# Mutational analysis of a nanobody against a WYL domain-containing protein

The target was a WYL domain-containing protein from Betaproteobacteria.

Target sequence: MEMEEKICKAIHEKKLLGFYYQGHYRIVEPHIYGISVDDRQLLGYQVAGKSANDKILSWRRFKLSEIHYLKVRSRKFAGARQSGEPKAWERYIAIVE

Starting nanobody, numbered sequentially: QVQLQESGGGLVQAGDSLRLSCAASGRTLGIDAMGWFRQAPGKEREFVAASGFTTDYADSVKGRFTISRNNAKNTVYLQMNSLKPEDTAVYYCVAASLRYRGGRWKIEKVDYWGQGTQVTVSS

This is the structural model for those sequences.
């Protein structure tokens, strides 16, 4: 609940998020929060930190239950990135503009 | 795919209290909020209270009604104090989807309605 509200506010305010996911610290532009693949997920563009496959600048899906120590950073991002429309989500809770 | 089971309605006198309960079962992943609507005879259904990412009340019940939620049991409760004859209605439990837009939470859709429980407040 607190985490979901932080995510949705960050999407609205276009603020970066920092959190640990699967053992790696990530700095992410949050773009979509909702329900996909029977789970609550965040679609974000990772702009810093590490991942298991060593790619940094990339789109990533994050399961809400695996996000830890989430903090809203003061730094903003420009908004929605131009990409093809993503596959339909079961439900959209928040979408960056 | 979600069933809502209300309980706790009844006949009381003005000034009395009642506590309504509603349990959700089935596929509850998509429920963002649970709450209560009511419908008096000859009137439209009206919002009473909801508990989701925030808690909201209709102006007519603020200070008298309290909503609470047990997420582990997918159960919402409505404590109704200082009841008035105007509170007489069928009270419906609801489960709803929310959307975050324009800097606030909004009900996107009321996805499920309970069968309703009668509350009657006599003078």
């Amino acid at each position: 609940m607190e985490m979901e509200e932080k995510i949705c506010k960050a999407i609205h305010e276009k603020k970066l998020l920092g959190f640990y996911y699967q053992g790696h610290y990530r700095i992410v532009e949050p773009h979509i929060y909702g329900i996909s693949v029977d789970d609550r997920q965040l679609l974000g563009y990772q702009v810093a930190g590490k991942s298991a496959n060593d790619k940094i600048l990339s789109w990533r899906r994050f399961k809400l239950s695996e996000i830890h120590y989430l903090k809203v950073r003061s730094r903003k991002f420009a908004g929605a990135r131009q990409s093809g429309e993503p596959k339909a989500w079961e439900r959209y809770i928040a979408i960056v503009e | 795919q979600v069933q809502l089971q209300e309980s706790g309605g009844g006949l009381v006198q003005a000034g009395d209290s009642l506590r309504l309960s509603c349990a959700a079962s089935g596929r509850t992943l998509g429920i963002d909020a649970m709450g209560w609507f009511r419908q008096a005879p000859g009137k439209e259904r009206e919002f009473v209270a909801a508990s989701g990412f925030t808690t909201d009340y209709a102006d007519s019940v603020k200070g008298r009604f309290t909503i609470s939620r047990n997420n582990a049991k997918n159960t919402v409760y409505l404590q109704m104090n200082s009841l008035k004859p105007e509170d007489t209605a069928v009270y419906y439990c609801v489960a709803a989807s929310l959307r975050y837009r324009g800097g606030r939470w909004k009900i996107e859709k009321v996805d499920y309605w309970g069968q309703g429980t009668q509350v009657t407040v006599s003078s």

All structures, and all judgements of whether a mutation strengthened, weakened or preserved binding, were computed rather than measured.

## Phe53Lys/Trp105Lys

The Phe53Lys/Trp105Lys substitution greatly reduced predicted affinity relative to the starting design. In the binder, Phe53 of CDR2 had rested against target Glu4, and Trp105 of CDR3 against target Cys8 and Ile93. The variant could not be placed reliably. Although lysine might complement nearby glutamates, it probably could not replace the broad surfaces of the rings.

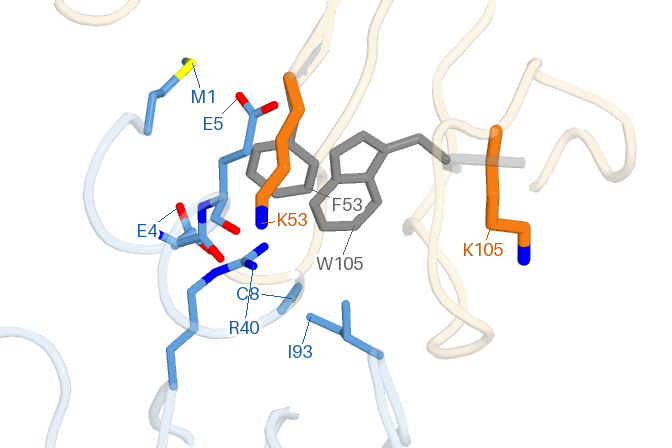
Trp105Lys/Phe53Lys laid onto the earlier pose near target Glu4, Glu5, Cys8 and Ile93, with old side chains gray, new ones orange and target residues blue. Only one of the repeated predictions is pictured each time, with dashes for its possible hydrogen bonds; the description keeps to bonds found in a majority of the models.

## Phe53Ile/Tyr100Trp

Phe53Ile/Tyr100Trp lowered predicted affinity sharply. Binder Tyr100, in CDR3, had lain against Cys8, Lys9 and His12 of a target helix while forming a backbone-to-backbone hydrogen bond with the strand residue Ile93. No dependable binding mode emerged. Tryptophan may have fitted this site poorly, but the loss of the Phe53 ring could equally have been responsible.

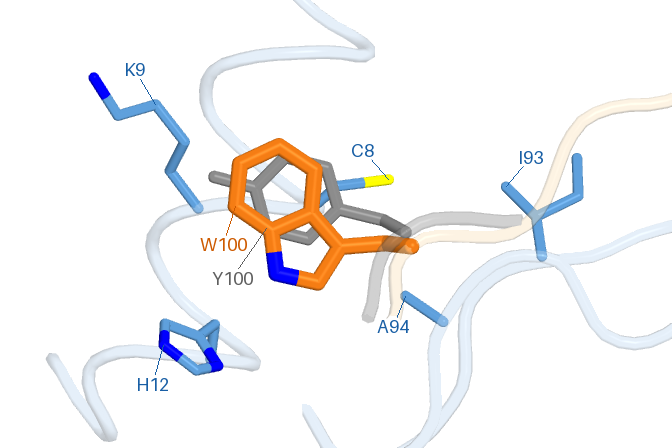
Tyr100Trp beside target Cys8, Lys9, His12 and Ile93.

## Gly30Tyr/Phe53Leu/Arg99Glu

With Gly30Tyr/Phe53Leu/Arg99Glu, computed affinity fell steeply. Binder Gly30, in CDR1, had made a backbone hydrogen bond to target Arg91, and Arg99, in CDR3, had leaned on target Ile93. The variant's position was uncertain, so the effects of the added bulk, the missing ring at 53 and the reversed charge could not be separated.

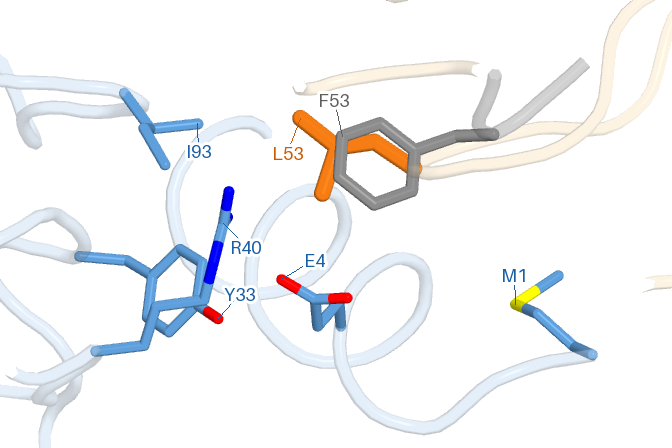
Phe53Leu near target Glu4, Tyr33, Arg40 and Ile93.

## Ala96Leu/Arg99Ile

Ala96Leu/Arg99Ile appeared to help binding in the model, and this variant became the best design so far. CDR3 position 96 made no lasting target contact with either side chain, and Ile99 only grazed target Tyr92 and Ile93.

The gain more probably came from a rearrangement of CDR3. Binder Ser97 lost its hydrogen bond and packing with target Arg91, but Leu98 formed a backbone hydrogen bond and Glu108 a salt bridge with that arginine. Binder Arg101 also hydrogen-bonded to the backbone of target Ile93.

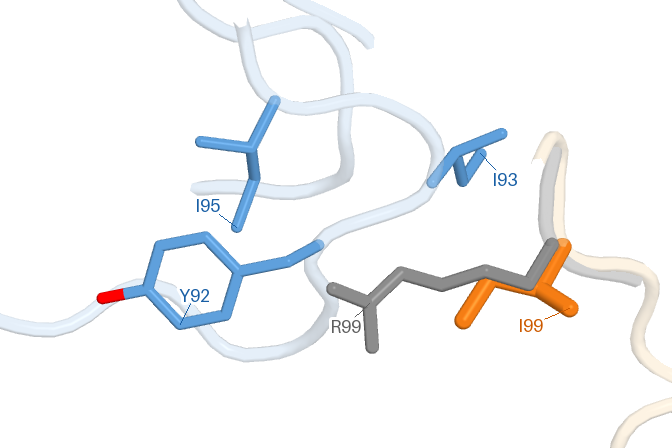
Arg99Ile beside target Tyr92, Ile93 and Ile95.

## Leu29Ser/Trp105Tyr

The Leu29Ser/Trp105Tyr variant was predicted to bind less well than the best design so far. Binder Leu29, in CDR1, had covered target Asp38 and Asp39 and made a backbone hydrogen bond to Arg40, whereas serine merely brushed Arg40. Tyr105 stayed against target Glu5 and Cys8 but lacked tryptophan's hydrogen bond to Glu5 and its reach to Ile93. Either loss could have mattered.

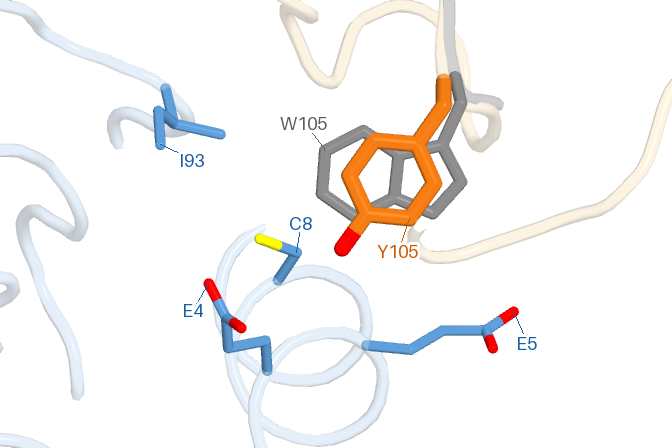
Trp105Tyr near target Glu5, Cys8 and Ile93.

## Leu29Val/Leu98Pro/Tyr100Phe

Under Leu29Val/Leu98Pro/Tyr100Phe, the modelled interaction was disfavoured. Binder Phe100 reproduced the tyrosine's contacts, and Pro98 retained the backbone bond to target Arg91. The shorter Val29 kept its bond to target Arg40 but left Asp38 and Asp39.

Elsewhere, binder Ser97 regained contact with Arg91, but the Ile31 backbone bond to Arg40 and the Glu108 salt bridge disappeared, and binder Asp32 approached the like-charged target Glu4. These shifts may explain the decline.

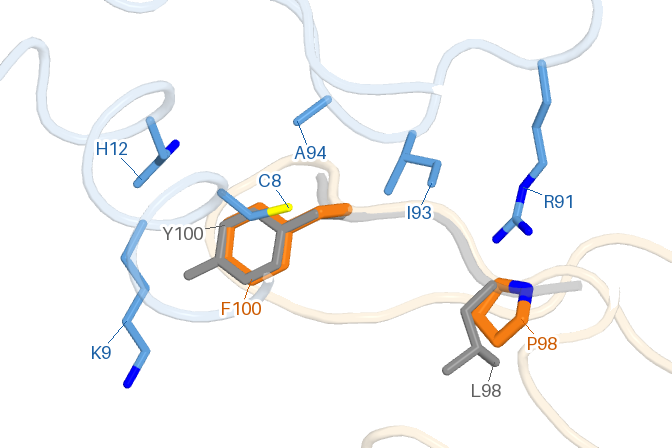
Tyr100Phe/Leu98Pro with target Cys8, Lys9, His12, Arg91 and Ile93.

## Leu96Ala/Trp105Phe/Glu108Leu

The Leu96Ala/Trp105Phe/Glu108Leu substitution enhanced predicted affinity and was carried forward, together with Ile99, as the best design so far. Binder Phe105 remained against target Glu5 and Cys8, giving up the hydrogen bond and the Ile93 contact. Neither Ala96 nor Leu108 engaged the target steadily, so the salt bridge from 108 was gone, as were the hydrogen bonds from Leu98 and Arg101.

In exchange, binder Phe53 reached target Ile93, Thr54 met Glu5 and Ser97 settled against Arg91. The smaller ring may have let CDR2 approach more closely, although no mutation was tested alone.

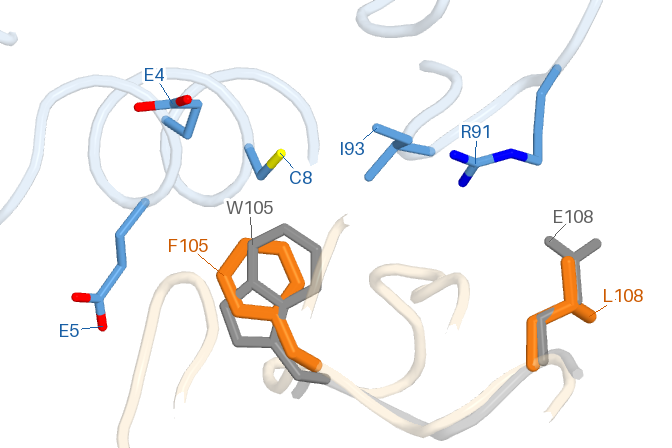
Trp105Phe/Glu108Leu near target Glu5, Cys8, Arg91 and Ile93.

## Ile31Tyr/Phe105Leu

Ile31Tyr/Phe105Leu lowered predicted affinity considerably. In CDR1, the backbone hydrogen bond from binder Ile31 to target Arg40 gave way to a glancing contact, while Leu105 no longer held Glu5 or Cys8. The Gly30 bond to target Arg91 and the Thr54 contact with Glu5 also vanished, suggesting that the binder had loosened at both the strands and the helix.

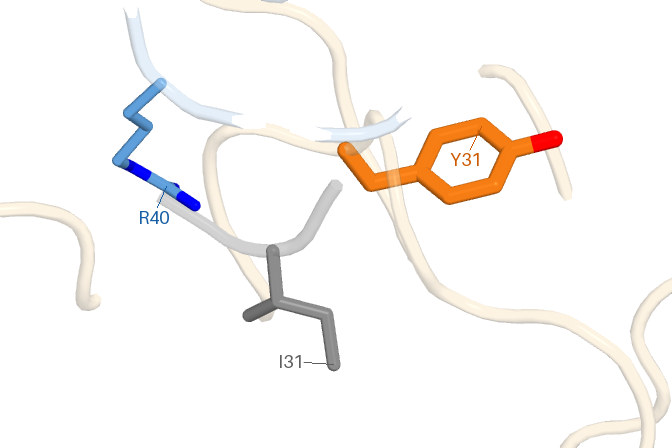
Ile31Tyr beside target Arg40.

## Gly30Asn/Asp32Tyr

With Gly30Asn/Asp32Tyr, computed affinity fell. Binder Asp32, in CDR1, had formed salt bridges with the target's strand residues Arg40 and Arg91, whereas the neutral tyrosine only skimmed Arg91.

The backbone bonds were redistributed: position 30 switched from Arg91 to Arg40, Ile31 did the opposite, and Leu29 let go of both Arg40 and Asp38. New packing of binder Ile31 against target Ile35, and of Tyr100 against Ile93, apparently did not offset the lost charge pairing.

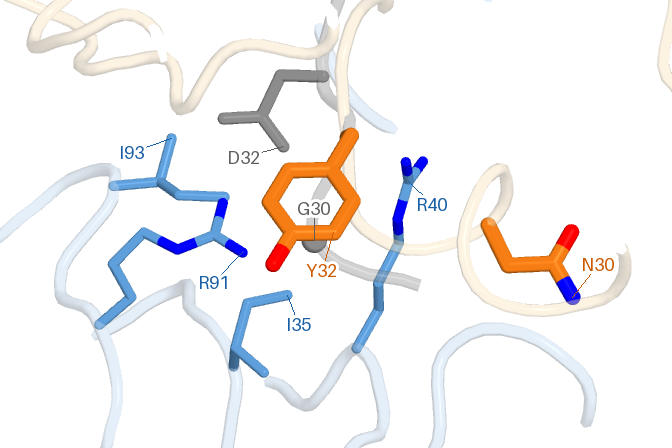
Asp32Tyr/Gly30Asn among target Ile35, Arg40, Arg91 and Ile93.

## Asp32His/Gly102Ile

Asp32His/Gly102Ile appeared to hurt modelled binding badly, and no trustworthy complex was obtained. Histidine could not supply the negative charge that had paired with target Arg40 and Arg91. Binder Gly102 had made only marginal contact with target His12, but a branched residue there may also have restricted the CDR3 backbone.

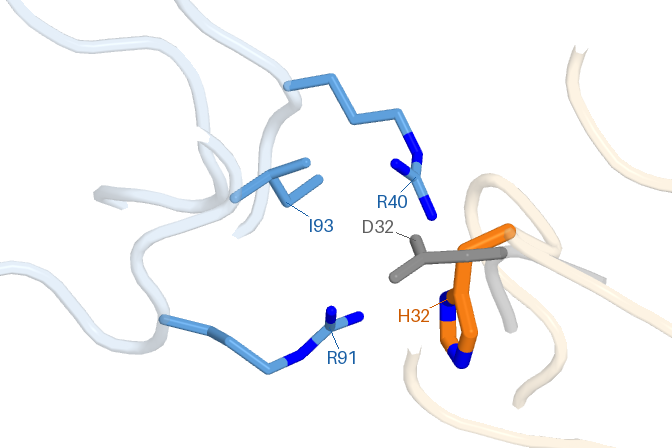
Asp32His laid onto the earlier pose near target Arg40 and Arg91.

## Asp32Trp/Phe105Tyr

The Asp32Trp/Phe105Tyr variant was expected to bind far worse, and its orientation was unresolved. Binder Tyr105 had been able to contact target Glu5 and Cys8 in an earlier, albeit weaker, model. Replacing the arginine-binding aspartate with a large neutral ring therefore seemed the likelier main cause.

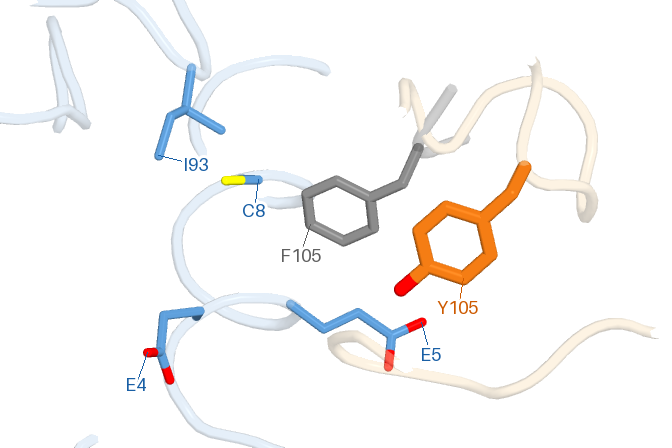
Phe105Tyr laid onto the earlier pose near target Glu5 and Cys8.

## Arg27Glu/Phe105Leu

Under Arg27Glu/Phe105Leu, the predicted interaction was weakened. Binder Arg27, in CDR1, had formed salt bridges with target Asp38 and Glu90, and glutamate, sharing their charge, found no stable partner. Leu105 kept target Glu5 but lost Cys8, which again suggested that leucine covered the helix less well than a ring. Binder Phe53 gained a contact with target Tyr33, apparently too little to compensate.

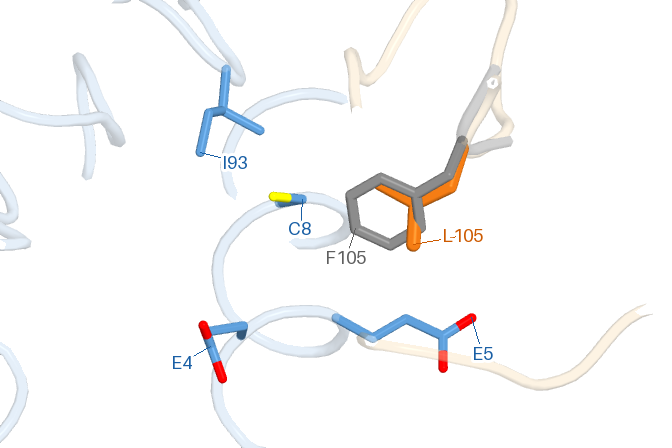
Phe105Leu near target Glu5, Cys8 and Ile93.

## Ser97Gln/Tyr100Phe/Phe105Lys

The Ser97Gln/Tyr100Phe/Phe105Lys substitution markedly reduced predicted affinity and left no credible binding mode. Because binder Phe100 had earlier preserved the tyrosine's contacts, the other mutations were more suspect. Glutamine may have crowded target Arg91, where the small Ser97 had sat, and lysine removed the ring from Glu5 and Cys8.

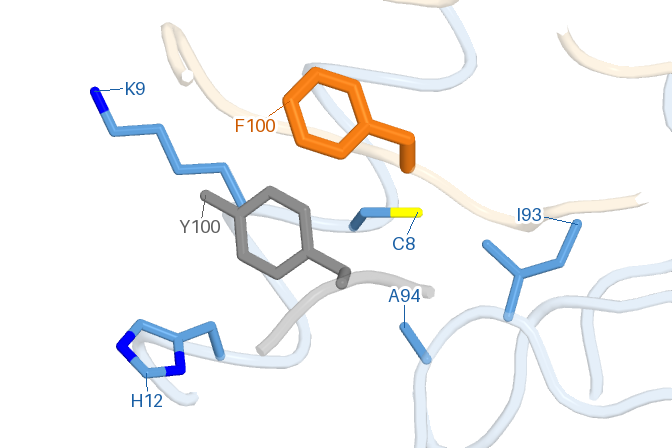
Tyr100Phe laid onto the earlier pose beside target Cys8, Lys9, His12 and Ile93.

## Leu98Met/Tyr100Lys

Leu98Met/Tyr100Lys lowered computed affinity drastically, and the binder could not be positioned with confidence. Binder Leu98 had only a fleeting contact with target Ile93, so its conservative replacement was the less likely cause. Lys100 removed the aromatic face from the helix and would have brought a positive charge near target Lys9.

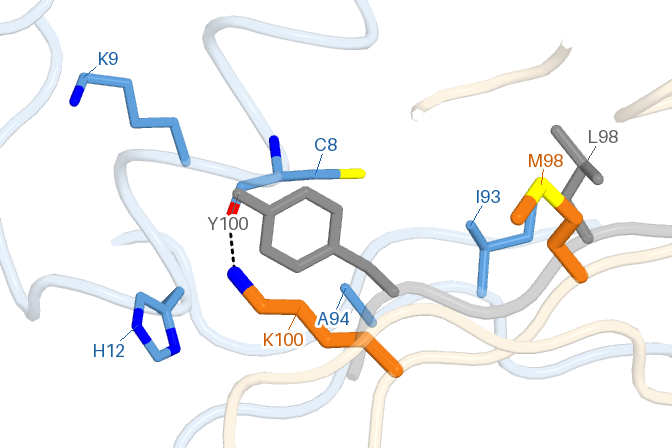
Tyr100Lys/Leu98Met near target Cys8, Lys9, His12 and Ile93.

## Leu29Arg/Phe53Ser/Ile99Val

With Leu29Arg/Phe53Ser/Ile99Val, predicted affinity declined. Binder Arg29 touched target Asp38 and Arg40 only lightly, losing leucine's packing and backbone bond without forming a salt bridge. Ser53 hydrogen-bonded to target Glu4 but gave up the ring's packing against Glu4 and Ile93, and Thr54 left Glu5. Val99 remained as peripheral as isoleucine, so the changes at 29 and 53 probably dominated.

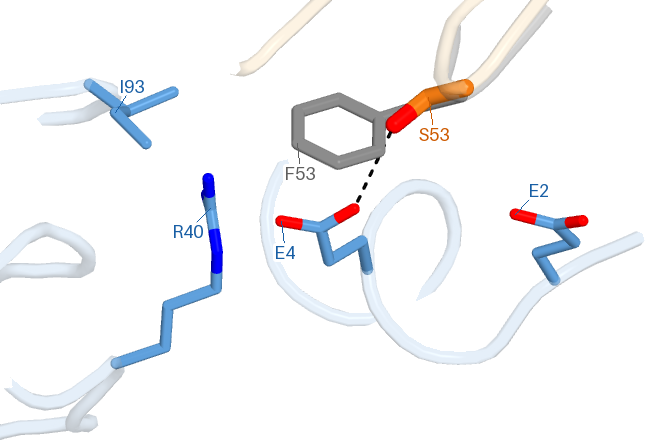
Phe53Ser near target Glu4, Arg40 and Ile93.

## Ser97Gln/Tyr100Ile

Ser97Gln/Tyr100Ile appeared very harmful to binding in the prediction, which gave no reliable placement. Isoleucine is hydrophobic but short and branched, and probably could not span target Cys8, Lys9 and His12 as tyrosine had. The longer Gln97 may also have disturbed the fit against target Arg91.

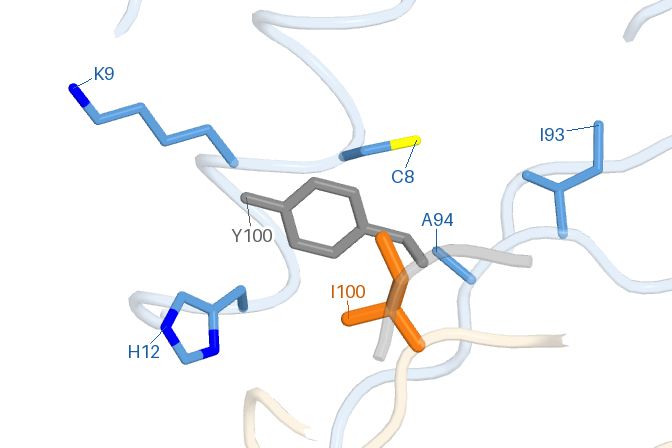
Tyr100Ile beside target Cys8, Lys9, His12 and Ile93.

## Leu29Tyr/Tyr100Ile

The Leu29Tyr/Tyr100Ile variant was predicted to bind much more weakly, again without a well-defined complex. The recurrence of this result with Ile100 supported a need for a ring against the target helix. However, binder Tyr29 might also have disrupted leucine's contacts with target Asp38 and Arg40.

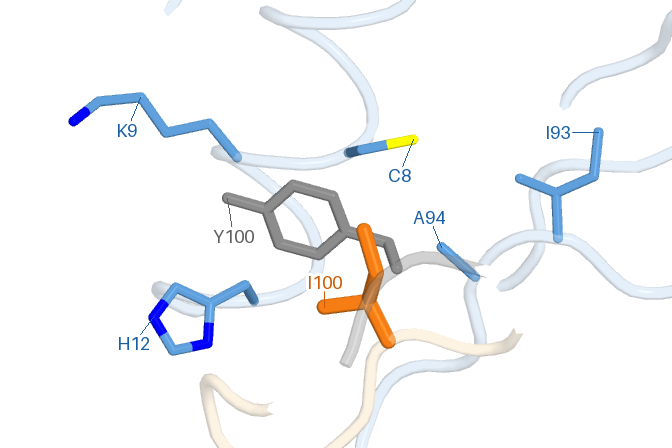
Tyr100Ile near target Cys8, His12, Ile93 and Ala94.

## Gly30Leu/Leu108Glu

Under Gly30Leu/Leu108Glu, the modelled interaction was favoured, and the variant became the best design so far. Binder Leu30 kept the backbone hydrogen bond to target Arg91, added another to Arg40, and nestled against Ile35 and Asp38, while Leu29 withdrew from Asp38. The restored Glu108 only brushed target Tyr92 and did not recover its salt bridge. Leu30 was thus the more plausible source of the gain, though it was not tested separately.

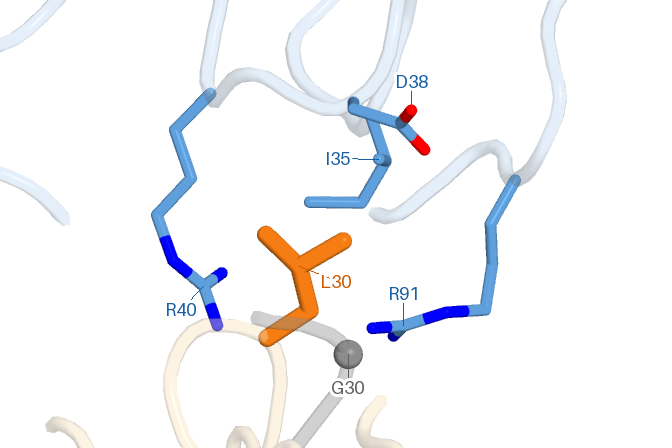
Gly30Leu among target Ile35, Asp38, Arg40 and Arg91.

## The resulting design

This variant was the best overall and was predicted to bind far better than the start, with a confidently modelled interface. After the reversions at 96 and 108, it differed from the start by Gly30Leu/Arg99Ile/Trp105Phe.

Final sequence: QVQLQESGGGLVQAGDSLRLSCAASGRTLLIDAMGWFRQAPGKEREFVAASGFTTDYADSVKGRFTISRNNAKNTVYLQMNSLKPEDTAVYYCVAASLIYRGGRFKIEKVDYWGQGTQVTVSS

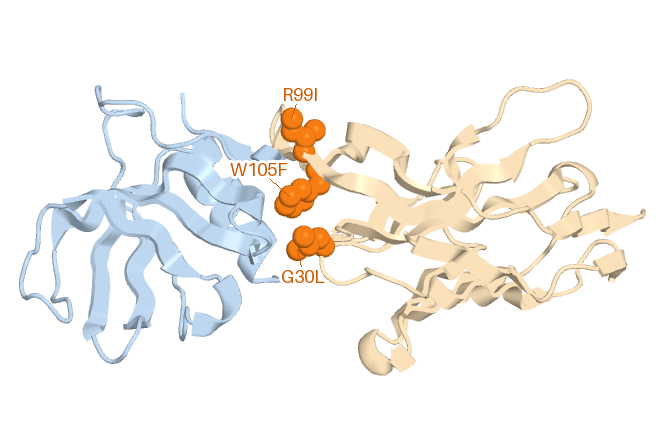
The final complex, with the target pale blue, the binder pale orange and the side chains that differ from the start as orange spheres.

## What the predictions favoured

Because mutations were always combined, these preferences remained inferences. At the target's strands, the predictions favoured a negative charge at binder position 32, pairing with Arg40 and Arg91, and backbone hydrogen bonds from positions 30 and 31. Leucine at 30 added hydrophobic contact with target Ile35, and the small Ser97 fitted against Arg91.

At the target's helix, they favoured aromatic side chains. Binder Phe53 bridged target Glu4 and Ile93, Phe105 and the polar Thr54 met Glu5, and Phe105 also covered Cys8. Tyr100 lay along Cys8, Lys9 and His12 with its backbone bonded to Ile93. Binder positions 96, 99 and 108 contributed little direct contact in the final model.

The changes to avoid, on these predictions, were removing the charge at 32, placing non-aromatic residues at 53, 100 or 105, and enlarging Ser97 to glutamine. Not every ring served, since tyrosine at 29, 30, 31 or 105, and tryptophan or phenylalanine at 100, appeared only in variants predicted to be weaker. The same held for every replacement of Leu29 and for charge reversal at Arg27, although neither residue was among the final model's main contacts.